# Changing an antibody against an anti-sigma factor antagonist

The target was an anti-sigma factor antagonist from the Bacteroidota/Chlorobiota group.

Target sequence: MGLIKIDELEKYVVVHLEGDFVSNDDINLLRSTLKSIAEKENNLTIVNLEKTNFLSSASMGVLLSSNAVFERNNGKLVLCKPNDYIRNLFKITKLDLILDIFPTQKEAEQKLEEFRKKEKL

Starting antibody Fv, numbered sequentially along each chain: VH: QVQLQQSGAEVKKPGESLKISCEASGYSFTDDVIGWVRQMPGKGLEWMGIILPRFGASRYSPPFQGQVTITADRSITTAYLEWSSLKASDTAMYYCARIEVNDDNVYLDPWGQGTLVTVSS VL: DIQMTQSPDSLAVSLGERATINCESSQTLYYYDDDDGDHAWYQQKPGQPPKLLISWDGSRLSGVPDRFSGSGSGTSFTLTISSLQAEDVAVYYCQQFEYSEITFGQGTRLEIK

Backbone model:
């Protein structure tokens, strides 16, 4: 069972995914949550996976499709702190070549800062 | 053996559209990642972006975001690079390459033979 | 943004002598592990596509002569040709992958002195 916690900060949003994201309810909650954030003015977003145990292939598909939604809304979605299982899942699927995934939240924040500076130019 | 066969040379005018192709043989396309590299006359190699045909997901190097479209058709094991409106500065050799992933390392092997695109009045 | 700078831009070496090409990255951050040899080397002869020579682990691809070797760590990487042959005349590129970004060096033209 997955839980989503949102920290809306001044410059970006941190979305914490906790537990297992495998059921249709988990997948739908993730999709609707990320879509709602992508449509906001403050949509530079970090998905923090530190407390995420498992992601289904469908949940990873939501992260991929949400990445495209953020892009269309001139936002940015980045991920951080996957456990070893989730990190391997990104590598096996090669989604780490599409998604921005960082070992730490600090690195994810740096990526968003770079993006924000480029958008103002 | 995996081979990448690119479409033939193109001579175009500014403002015209163009779609060039990269056909994979050796039949590992389903899980392949195909990348595109530009080489302007007398210049070095420039990374453009990739596509994961399995997911229909693409990622662009920042200078090329919004400038080209990378797509794939899994039914004919072919990746595409497309311009909606060519510029004279698009004159270059364009290579496709299969992206190899080995334990966090990413490199390009094999390469297509290249497609020369000439854009002039 | 990650930049890869090769040195020298061009190099002339006598047949049978050692050629050394250096590649420096602007950052050392790695995706999951701080692995050494997070680089690849490519050879491009005139009129041909680039060809992978050296993969990340220092391994030569099948068919690449023993005279080619790659080494380095952190931000600094080296391609060495221990005994230059006539067929080694080409442009050489280093390549790095970091945080979903692929970056090439600007290239080094190798010629026979």
């Amino acid at each position: 069972m997955g839980l989503i916690k949102i920290d809306e900060l001044e410059k970006y949003v941190v979305v914490h995914l906790e537990g297992d994201f495998v059921s249709n309810d988990d997948i739908n909650l993730l999709r609707s949550t990320l879509k709602s954030i992508a449509e906001k003015e403050n949509n530079l977003t970090i998905v923090n996976l530190e407390k995420t145990n498992f992601l289904s292939s469908a949940s990873m598909g939501v992260l991929l499709s949400s990445n495209a939604v953020f892009e269309r809304n001139n936002g940015k979605l980045v991920l951080c702190k996957p456990n070893d299982y989730i990190r391997n899942l990104f590598k096996i699927t090669k989604l780490d070549l599409i998604l921005d995934i960082f070992p730490t939240q600090k690195e994810a924040e740096q990526k968003l800062e770079e993006f924000r500076k480029k958008e103002k130019l | 053996q995996v081979q990448l066969q690119q479409s033939g040379a193109e001579v175009k005018k500014p403002g015209e559209s163009l779609k060039i192709s990269c056909e994979a043989s050796g039949y590992s396309f389903t899980d392949d990642v195909i990348g595109w590299v530009r080489q302007m006359p007398g210049k070095g190699l420039e990374w453009m972006g990739i596509i994961l045909p399995r997911f229909g997901a693409s990622r662009y190097s920042p200078p090329f975001q919004g400038q080209v479209t990378i797509t794939a058709d899994r039914s004919i094991t072919t990746a595409y690079l497309e311009w909606s409106s060519l510029k004279a500065s698009d004159t270059a050799m364009y290579y496709c390459a299969r992206i190899e992933v080995n334990d966090d390392n990413v490199y390009l092997d094999p390469w297509g033979q290249g497609t020369l695109v000439t854009v002039s009045s | 943004d990650i930049q890869m700078t090769q040195s020298p831009d061009s190099l002339a070496v006598s047949l049978g002598e050692r050629a050394t090409i250096n590649c420096e990255s602007s950052q050392t951050l790695y995706y999951y592990d701080d692995d050494d040899g997070d680089h690849a080397w490519y050879q491009q002869k005139p009129g041909q596509p680039p060809k992978l020579l050296i993969s990340w682990d220092g391994s030569r691809l099948s068919g690449v002569p023993d005279r080619f070797s790659g080494s380095g760590s952190g931000t600094s990487f080296t391609l060495t040709i221990s005994s230059l042959q006539a067929e080694d005349v080409a442009v050489y590129y280093c390549q790095q992958f970091e945080y979903s970004e692929i970056t090439f060096g600007q290239g080094t033209r190798l010629e026979i002195k």

All structures, and all verdicts on whether a change strengthened, weakened or preserved binding, were computed rather than measured.

## Trial 1: VH S58T and VL Y32W/F97W

The binder with VH S58T and VL Y32W/F97W was predicted to outbind the starting design and became the incumbent. VL Y32 had made no stable contact, whereas tryptophan lay against target P82, R87, I101, F102 and P103. VH D104 also gained a salt bridge to target R87.

VL W97 kept phenylalanine's contact with target L97, and VH position 58 still only grazed target I98. The broader ring at VL 32 seemed the likeliest contributor, though it was not tested alone.

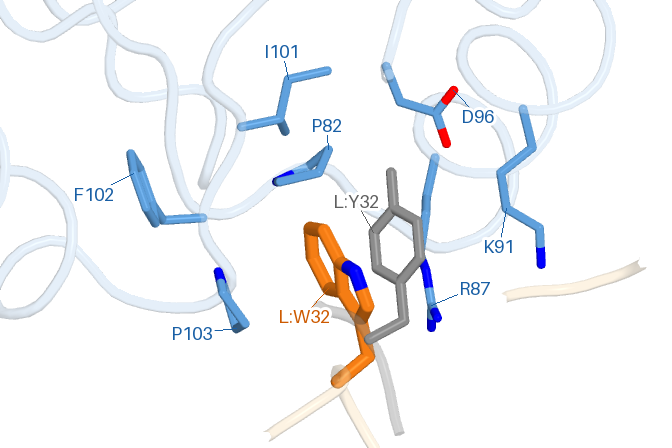
VL Y32W, with the old side chain in gray, the new one in orange and target residues, including P82, R87 and F102, in blue. These views use one predicted model apiece and draw its polar contacts as dashes; the text goes by what most predictions agree on, which may be fewer bonds.

## Trial 2: VH V33Y/R59M and VL Y99K

The predicted effect of VH V33Y/R59M and VL Y99K on affinity was severely detrimental. No reliable pose emerged, so the new contacts were unknown. Previously, VH V33 had touched target K94 and L97, VH R59 had paired with target D100, and VL Y99 had hydrogen-bonded to target E107. Crowding at VH 33 or removal of the arginine's charge may have hurt.

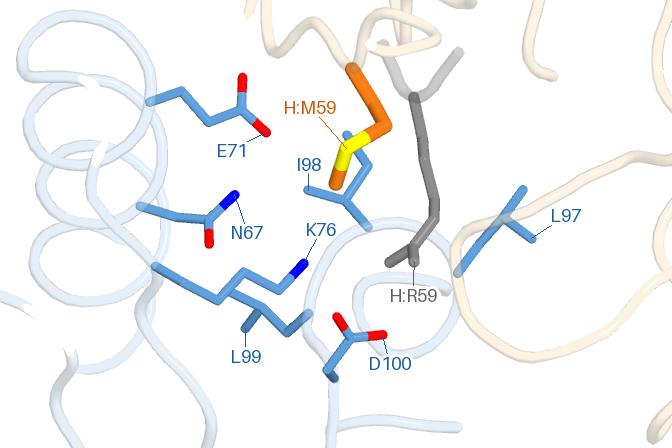
VH R59M with target K76, I98 and D100.

## Trial 3: VH D31Q/I50M/A57H

Compared with the incumbent, the binder carrying VH D31Q/I50M/A57H showed a large loss of predicted affinity. VH Q31 and M50 preserved their predecessors' contacts. VH A57 had touched target L64 and I98, but histidine kept only L64, and VH L52 lost target K94. A bulky, polar ring may have fitted poorly against this hydrophobic patch.

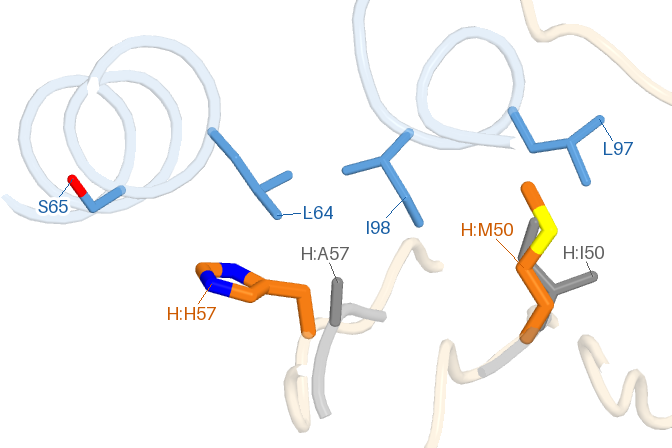
VH A57H/I50M with target L64, L97 and I98.

## Trial 4: VH V33A/I99V and VL Y31S

The call for VH V33A/I99V and VL Y31S was that predicted binding went up, making this the incumbent. VH V33 had rested on target K94 and L97, while alanine merely brushed L97. VH 99 stayed marginal, and VL 31 still lacked a stable contact. However, VH V101 now reached target K94, so trimming side chains may have let CDR-H3 settle closer.

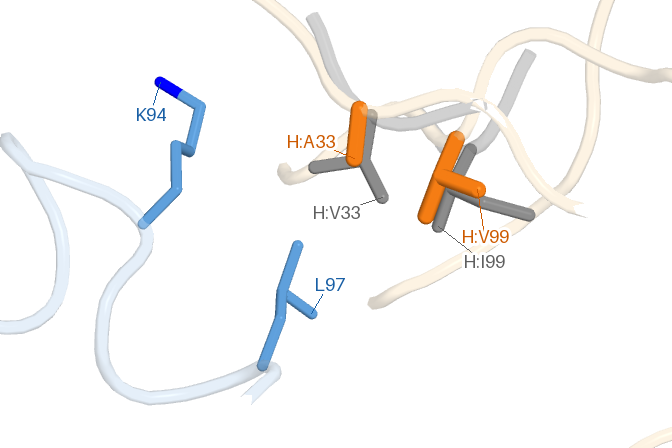
VH V33A/I99V with target K94 and L97.

## Trial 5: VH L52Y/V99I and VL W97M

The binder with VH L52Y/V99I and VL W97M was predicted to underperform the incumbent by far. VH L52 had nestled among target K94, L95 and I98. Tyrosine kept only L95, adding a hydrogen bond to the target's T93 backbone. VL M97 lost the tryptophan's contact with target D96.

VH I99 met target L97 more fully and VL D34 paired with target R87, but the lost packing apparently outweighed these gains.

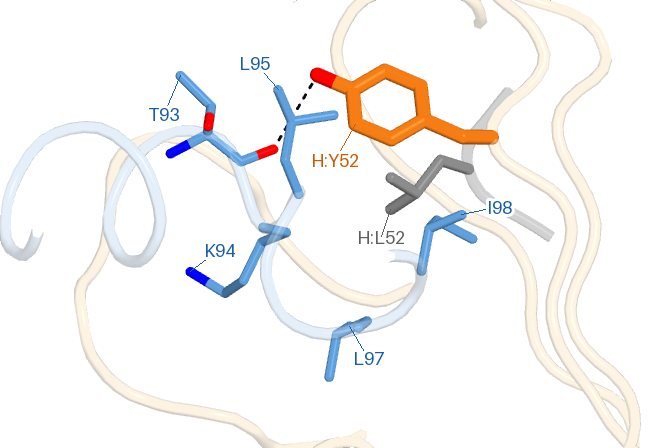
VH L52Y with target T93, K94, L95 and I98.

## Trial 6: VH I50Y/L52A and VL Y99S

The computed effect of VH I50Y/L52A and VL Y99S on affinity was strongly detrimental. VH A52 gave up target L95 and I98 and scarcely reached K94. VL S99 kept target F102 but lost P103 and E107. VH Y50 added contact with target I98 and a hydrogen bond to the L97 backbone, while VL W97 lost target D96. A gap at VH 52 and crowding at VH 50 were plausible causes.

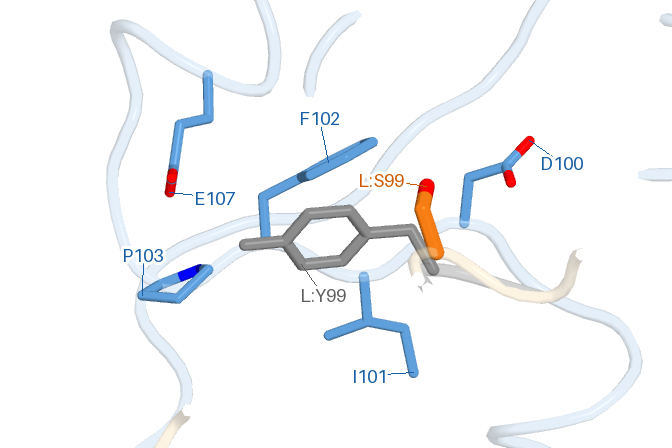
VL Y99S with target F102, P103 and E107.

## Trial 7: VH V101T and VL E98L

Against the incumbent, the binder carrying VH V101T and VL E98L showed a gain in predicted affinity, and both changes were carried forward. Threonine resembles valine in shape, and it preserved packing against target K94 and L97 while adding a hydrogen bond to K94. VL 98 had no stable contact before or after, although removing its charge could also have contributed.

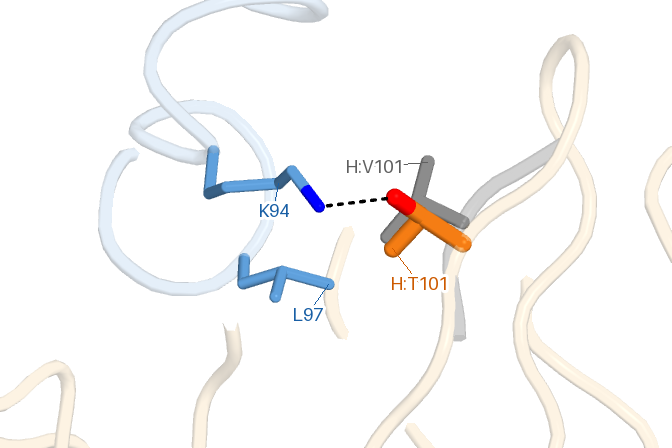
VH V101T with target K94 and L97.

## Trial 8: VH D104Y and VL W32D/S100V

For VH D104Y and VL W32D/S100V, the call was that predicted binding fell sharply. VH Y104 lost the aspartate's salt bridges to target R87 and K91, and VL D32 abandoned the whole patch that tryptophan had covered. VL V100 traded hydrogen bonds to the target's D96 and L99 backbone for packing against L97, I98 and D100. The losses at VH 104 and VL 32 probably mattered most.

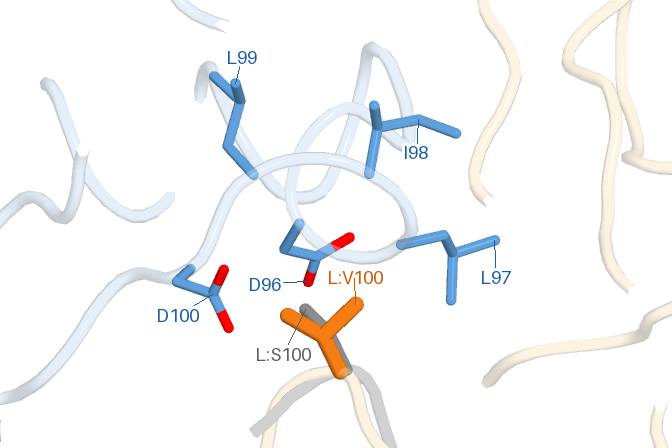
VL S100V with target residues D96 through D100.

## Trial 9: VH D32W/I50F

The binder with VH D32W/I50F was predicted to fall far short of the incumbent. VH W32 replaced a salt bridge to target K94 with simple packing, and VH F50 reached target I98 as well as L97. Elsewhere, VH T101 lost its hydrogen bond to target K94, VH V106 left target L97, and VL E101 lost its pairing with target K111. The larger rings may have cost the lysine its polar partners and disturbed the surrounding fit.

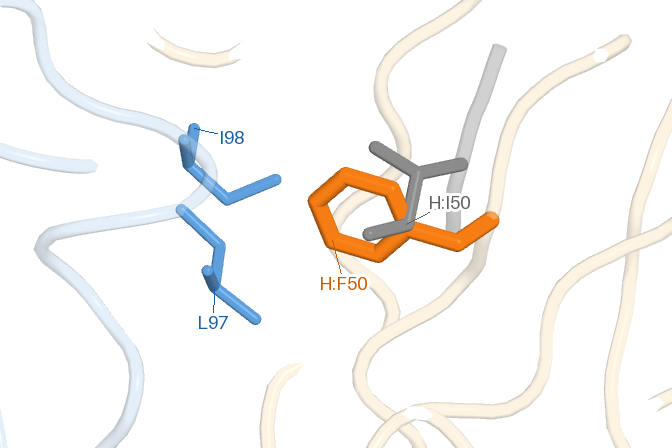
VH I50F with target L97 and I98.

## Trial 10: VH I50M/T58M and VL L29R

No real effect on affinity was expected from VH I50M/T58M and VL L29R, so the incumbent stayed. Flexible VH M50 held target L97 as isoleucine had, although VH V106 lost that contact. VH 58 remained peripheral and VL 29 unengaged. This tolerance suggested that VH A57H or D31Q lay behind the loss in trial 3.

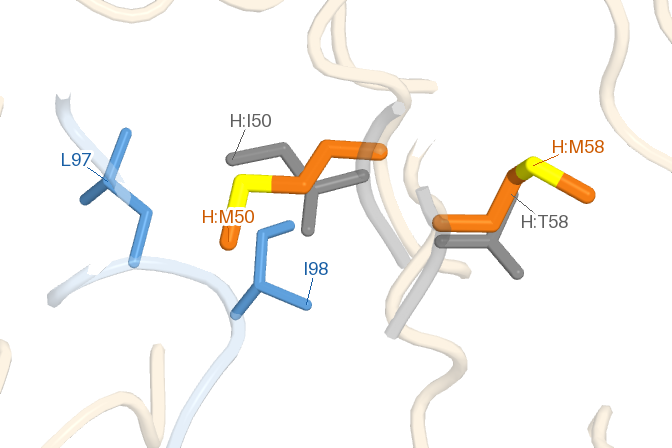
VH I50M/T58M with target L97 and I98.

## Trial 11: VH D103Y and VL L29Q

Relative to the incumbent, the binder carrying VH D103Y and VL L29Q showed essentially unchanged predicted affinity and was not kept. Either residue at VH 103 only skimmed target K91, and VL 29 still had no lasting contact. VL Y99 slipped off target P103 at little apparent cost.

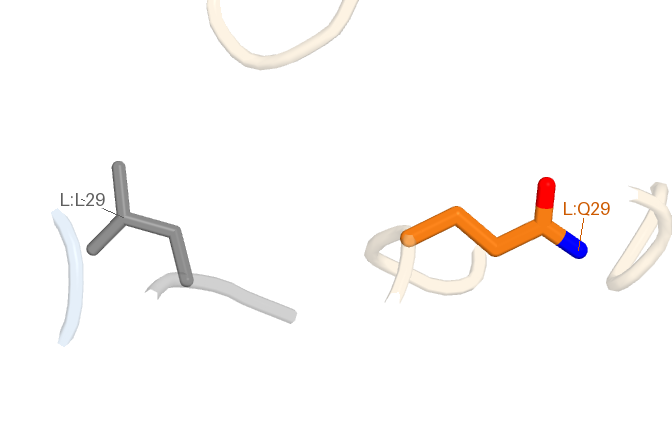
VL L29Q, with the old binder laid onto the new pose and no target residue near enough to draw.

## Trial 12: VH R59M and VL W32M/E101D

The call for VH R59M and VL W32M/E101D was that modelled binding went steeply down. VH M59 still touched target I98 but lost arginine's hydrogen bond to that backbone and its salt bridge to target D100. VL M32 retained none of tryptophan's contacts, while VL D101 kept the pairing with target K111. VL S100 also shifted its hydrogen bonding from the target backbone to D100.

Easing like-charge encounters with target K76, K111 and E114 apparently could not make up for losing the arginine and tryptophan together.

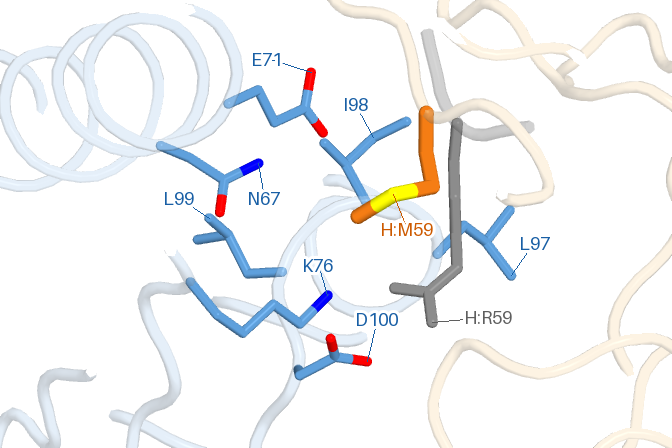
VH R59M with target K76, I98 and D100.

## Trial 13: VH I50V/A57I and VL L29M

The binder with VH I50V/A57I and VL L29M was predicted to underperform the incumbent. Shortening VH I50 turned its packing against target L97 into a glancing touch. VH I57 reached target L64 and I98 just as alanine had, and VL 29 stayed unengaged. Looser packing at VH 50, extra bulk at VH 57, or both could have been responsible.

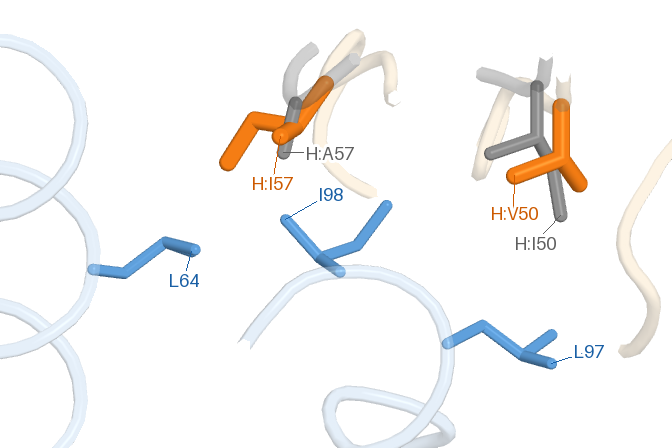
VH A57I/I50V with target L64, L97 and I98.

## Trial 14: VL Y30D/Y99D/S100G

The expected effect of VL Y30D/Y99D/S100G on affinity was negligible, and the incumbent remained. VL D99 kept target F102 but lost P103 and E107, VL G100 gave up serine's hydrogen bonds to the target backbone, and VL 30 had no stable contact either way. The contacts did not explain this tolerance, but it pointed to the VH changes as the likelier problem in trial 6.

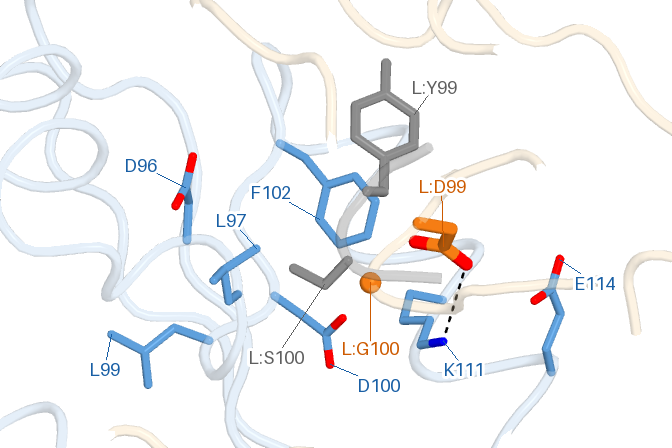
VL Y99D/S100G with target D96, L99 and F102.

## Trial 15: VH F55L/T101I

Compared with the incumbent, the binder carrying VH F55L/T101I showed a loss of computed affinity. VH F55 had spanned target L64 and L95, but the smaller leucine reached only L64. VH I101, lacking a hydroxyl, kept target L97 but lost both the hydrogen bond and the packing with K94. Either change could have accounted for the decline.

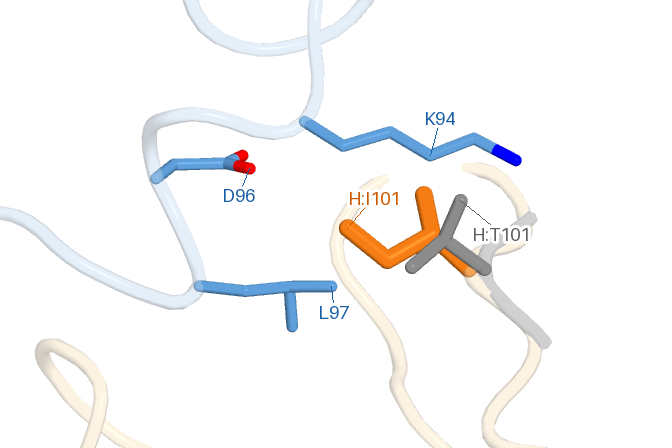
VH T101I with target K94, D96 and L97.

## Trial 16: VH D103G and VL L29D/Y99D

For VH D103G and VL L29D/Y99D, the call was that predicted binding stayed flat, leaving the incumbent in place. VL D99 lost target P103 and E107 and only brushed D100 and F102, while VH 103 and VL 29 remained peripheral. VH T101 lost its hydrogen bond to target K94, and VH V106 lost target L97. New contacts may have compensated, as VL S31 met target P103 and VL D34 paired with target R87.

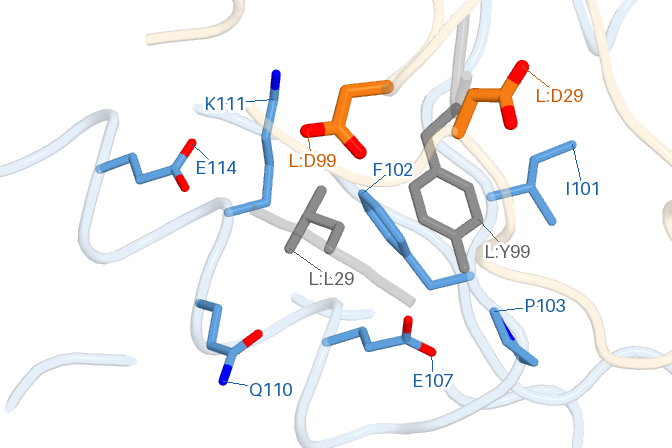
VL Y99D/L29D with target F102, P103 and E107.

## Trial 17: VL Y30M/S100R

The binder with VL Y30M/S100R was predicted to match the incumbent and did not replace it. VL R100 exchanged serine's backbone hydrogen bonds for a salt bridge to target D96 and packing against D96 and L97. VL 30 stayed unengaged. VH Q65 reached target E71 and VH D103 paired with target K91. Exposed salt bridges compete with water, which may explain why these brought no net gain.

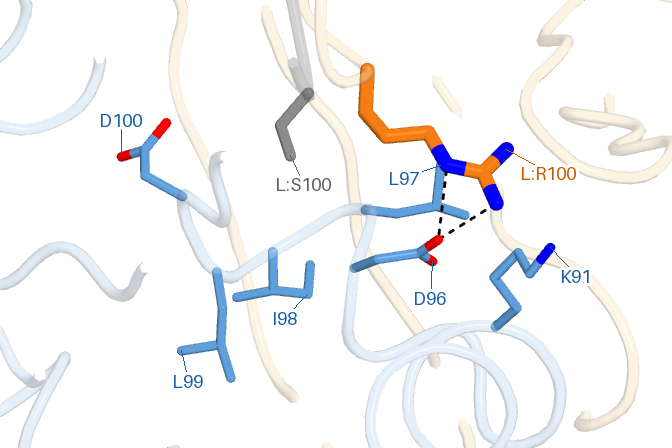
VL S100R with target K91, D96 and L97.

## The final design

The best design came from trial 7 and was predicted to bind far better than the start. It carried VH V33A/S58T/I99V/V101T and VL Y31S/Y32W/F97W/E98L.

Final sequence: VH: QVQLQQSGAEVKKPGESLKISCEASGYSFTDDAIGWVRQMPGKGLEWMGIILPRFGATRYSPPFQGQVTITADRSITTAYLEWSSLKASDTAMYYCARVETNDDNVYLDPWGQGTLVTVSS VL: DIQMTQSPDSLAVSLGERATINCESSQTLYSWDDDDGDHAWYQQKPGQPPKLLISWDGSRLSGVPDRFSGSGSGTSFTLTISSLQAEDVAVYYCQQWLYSEITFGQGTRLEIK

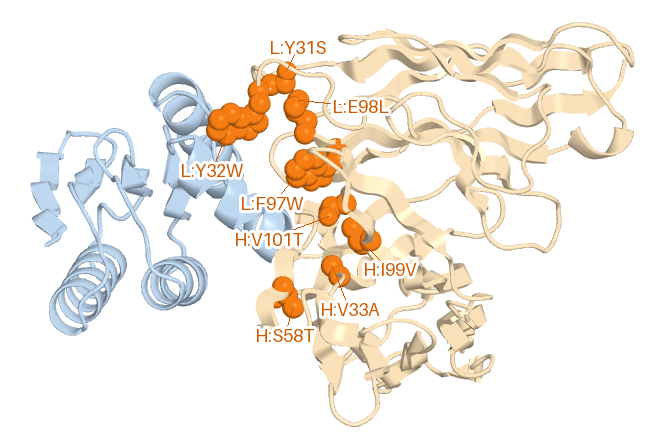
The final complex, with the target in pale blue, the binder in pale orange and side chains that differ from the start as orange spheres.

## What this target wants from a binder

Changes always came in groups, so preferences at single positions remained inferences. Over the hydrophobic patch of target L64, L95, L97 and I98, the predictions favored closely sized nonpolar residues: isoleucine or methionine at VH 50, leucine at VH 52, phenylalanine at VH 55 and alanine at VH 57. They also favored tryptophan at VL 32, covering target P82, R87 and I101 through P103. Tryptophan at VL 97 and smaller residues at VH 33 and 99 accompanied gains.

Around that core, the favored designs had complementary polar partners: VH D32 and T101 for target K94, VH D104 for target R87 and K91, and VH R59 for target D100. VH 58 and 103 and VL 29, 30, 99 and 100 tolerated quite different side chains.

The predictions argued against aromatic rings at VH 50, resizing VH L52, adding bulk at VH 57, replacing VL W32, and removing the charges at VH 32, 59 or 104. New contacts generally failed to compensate when these positions were disturbed.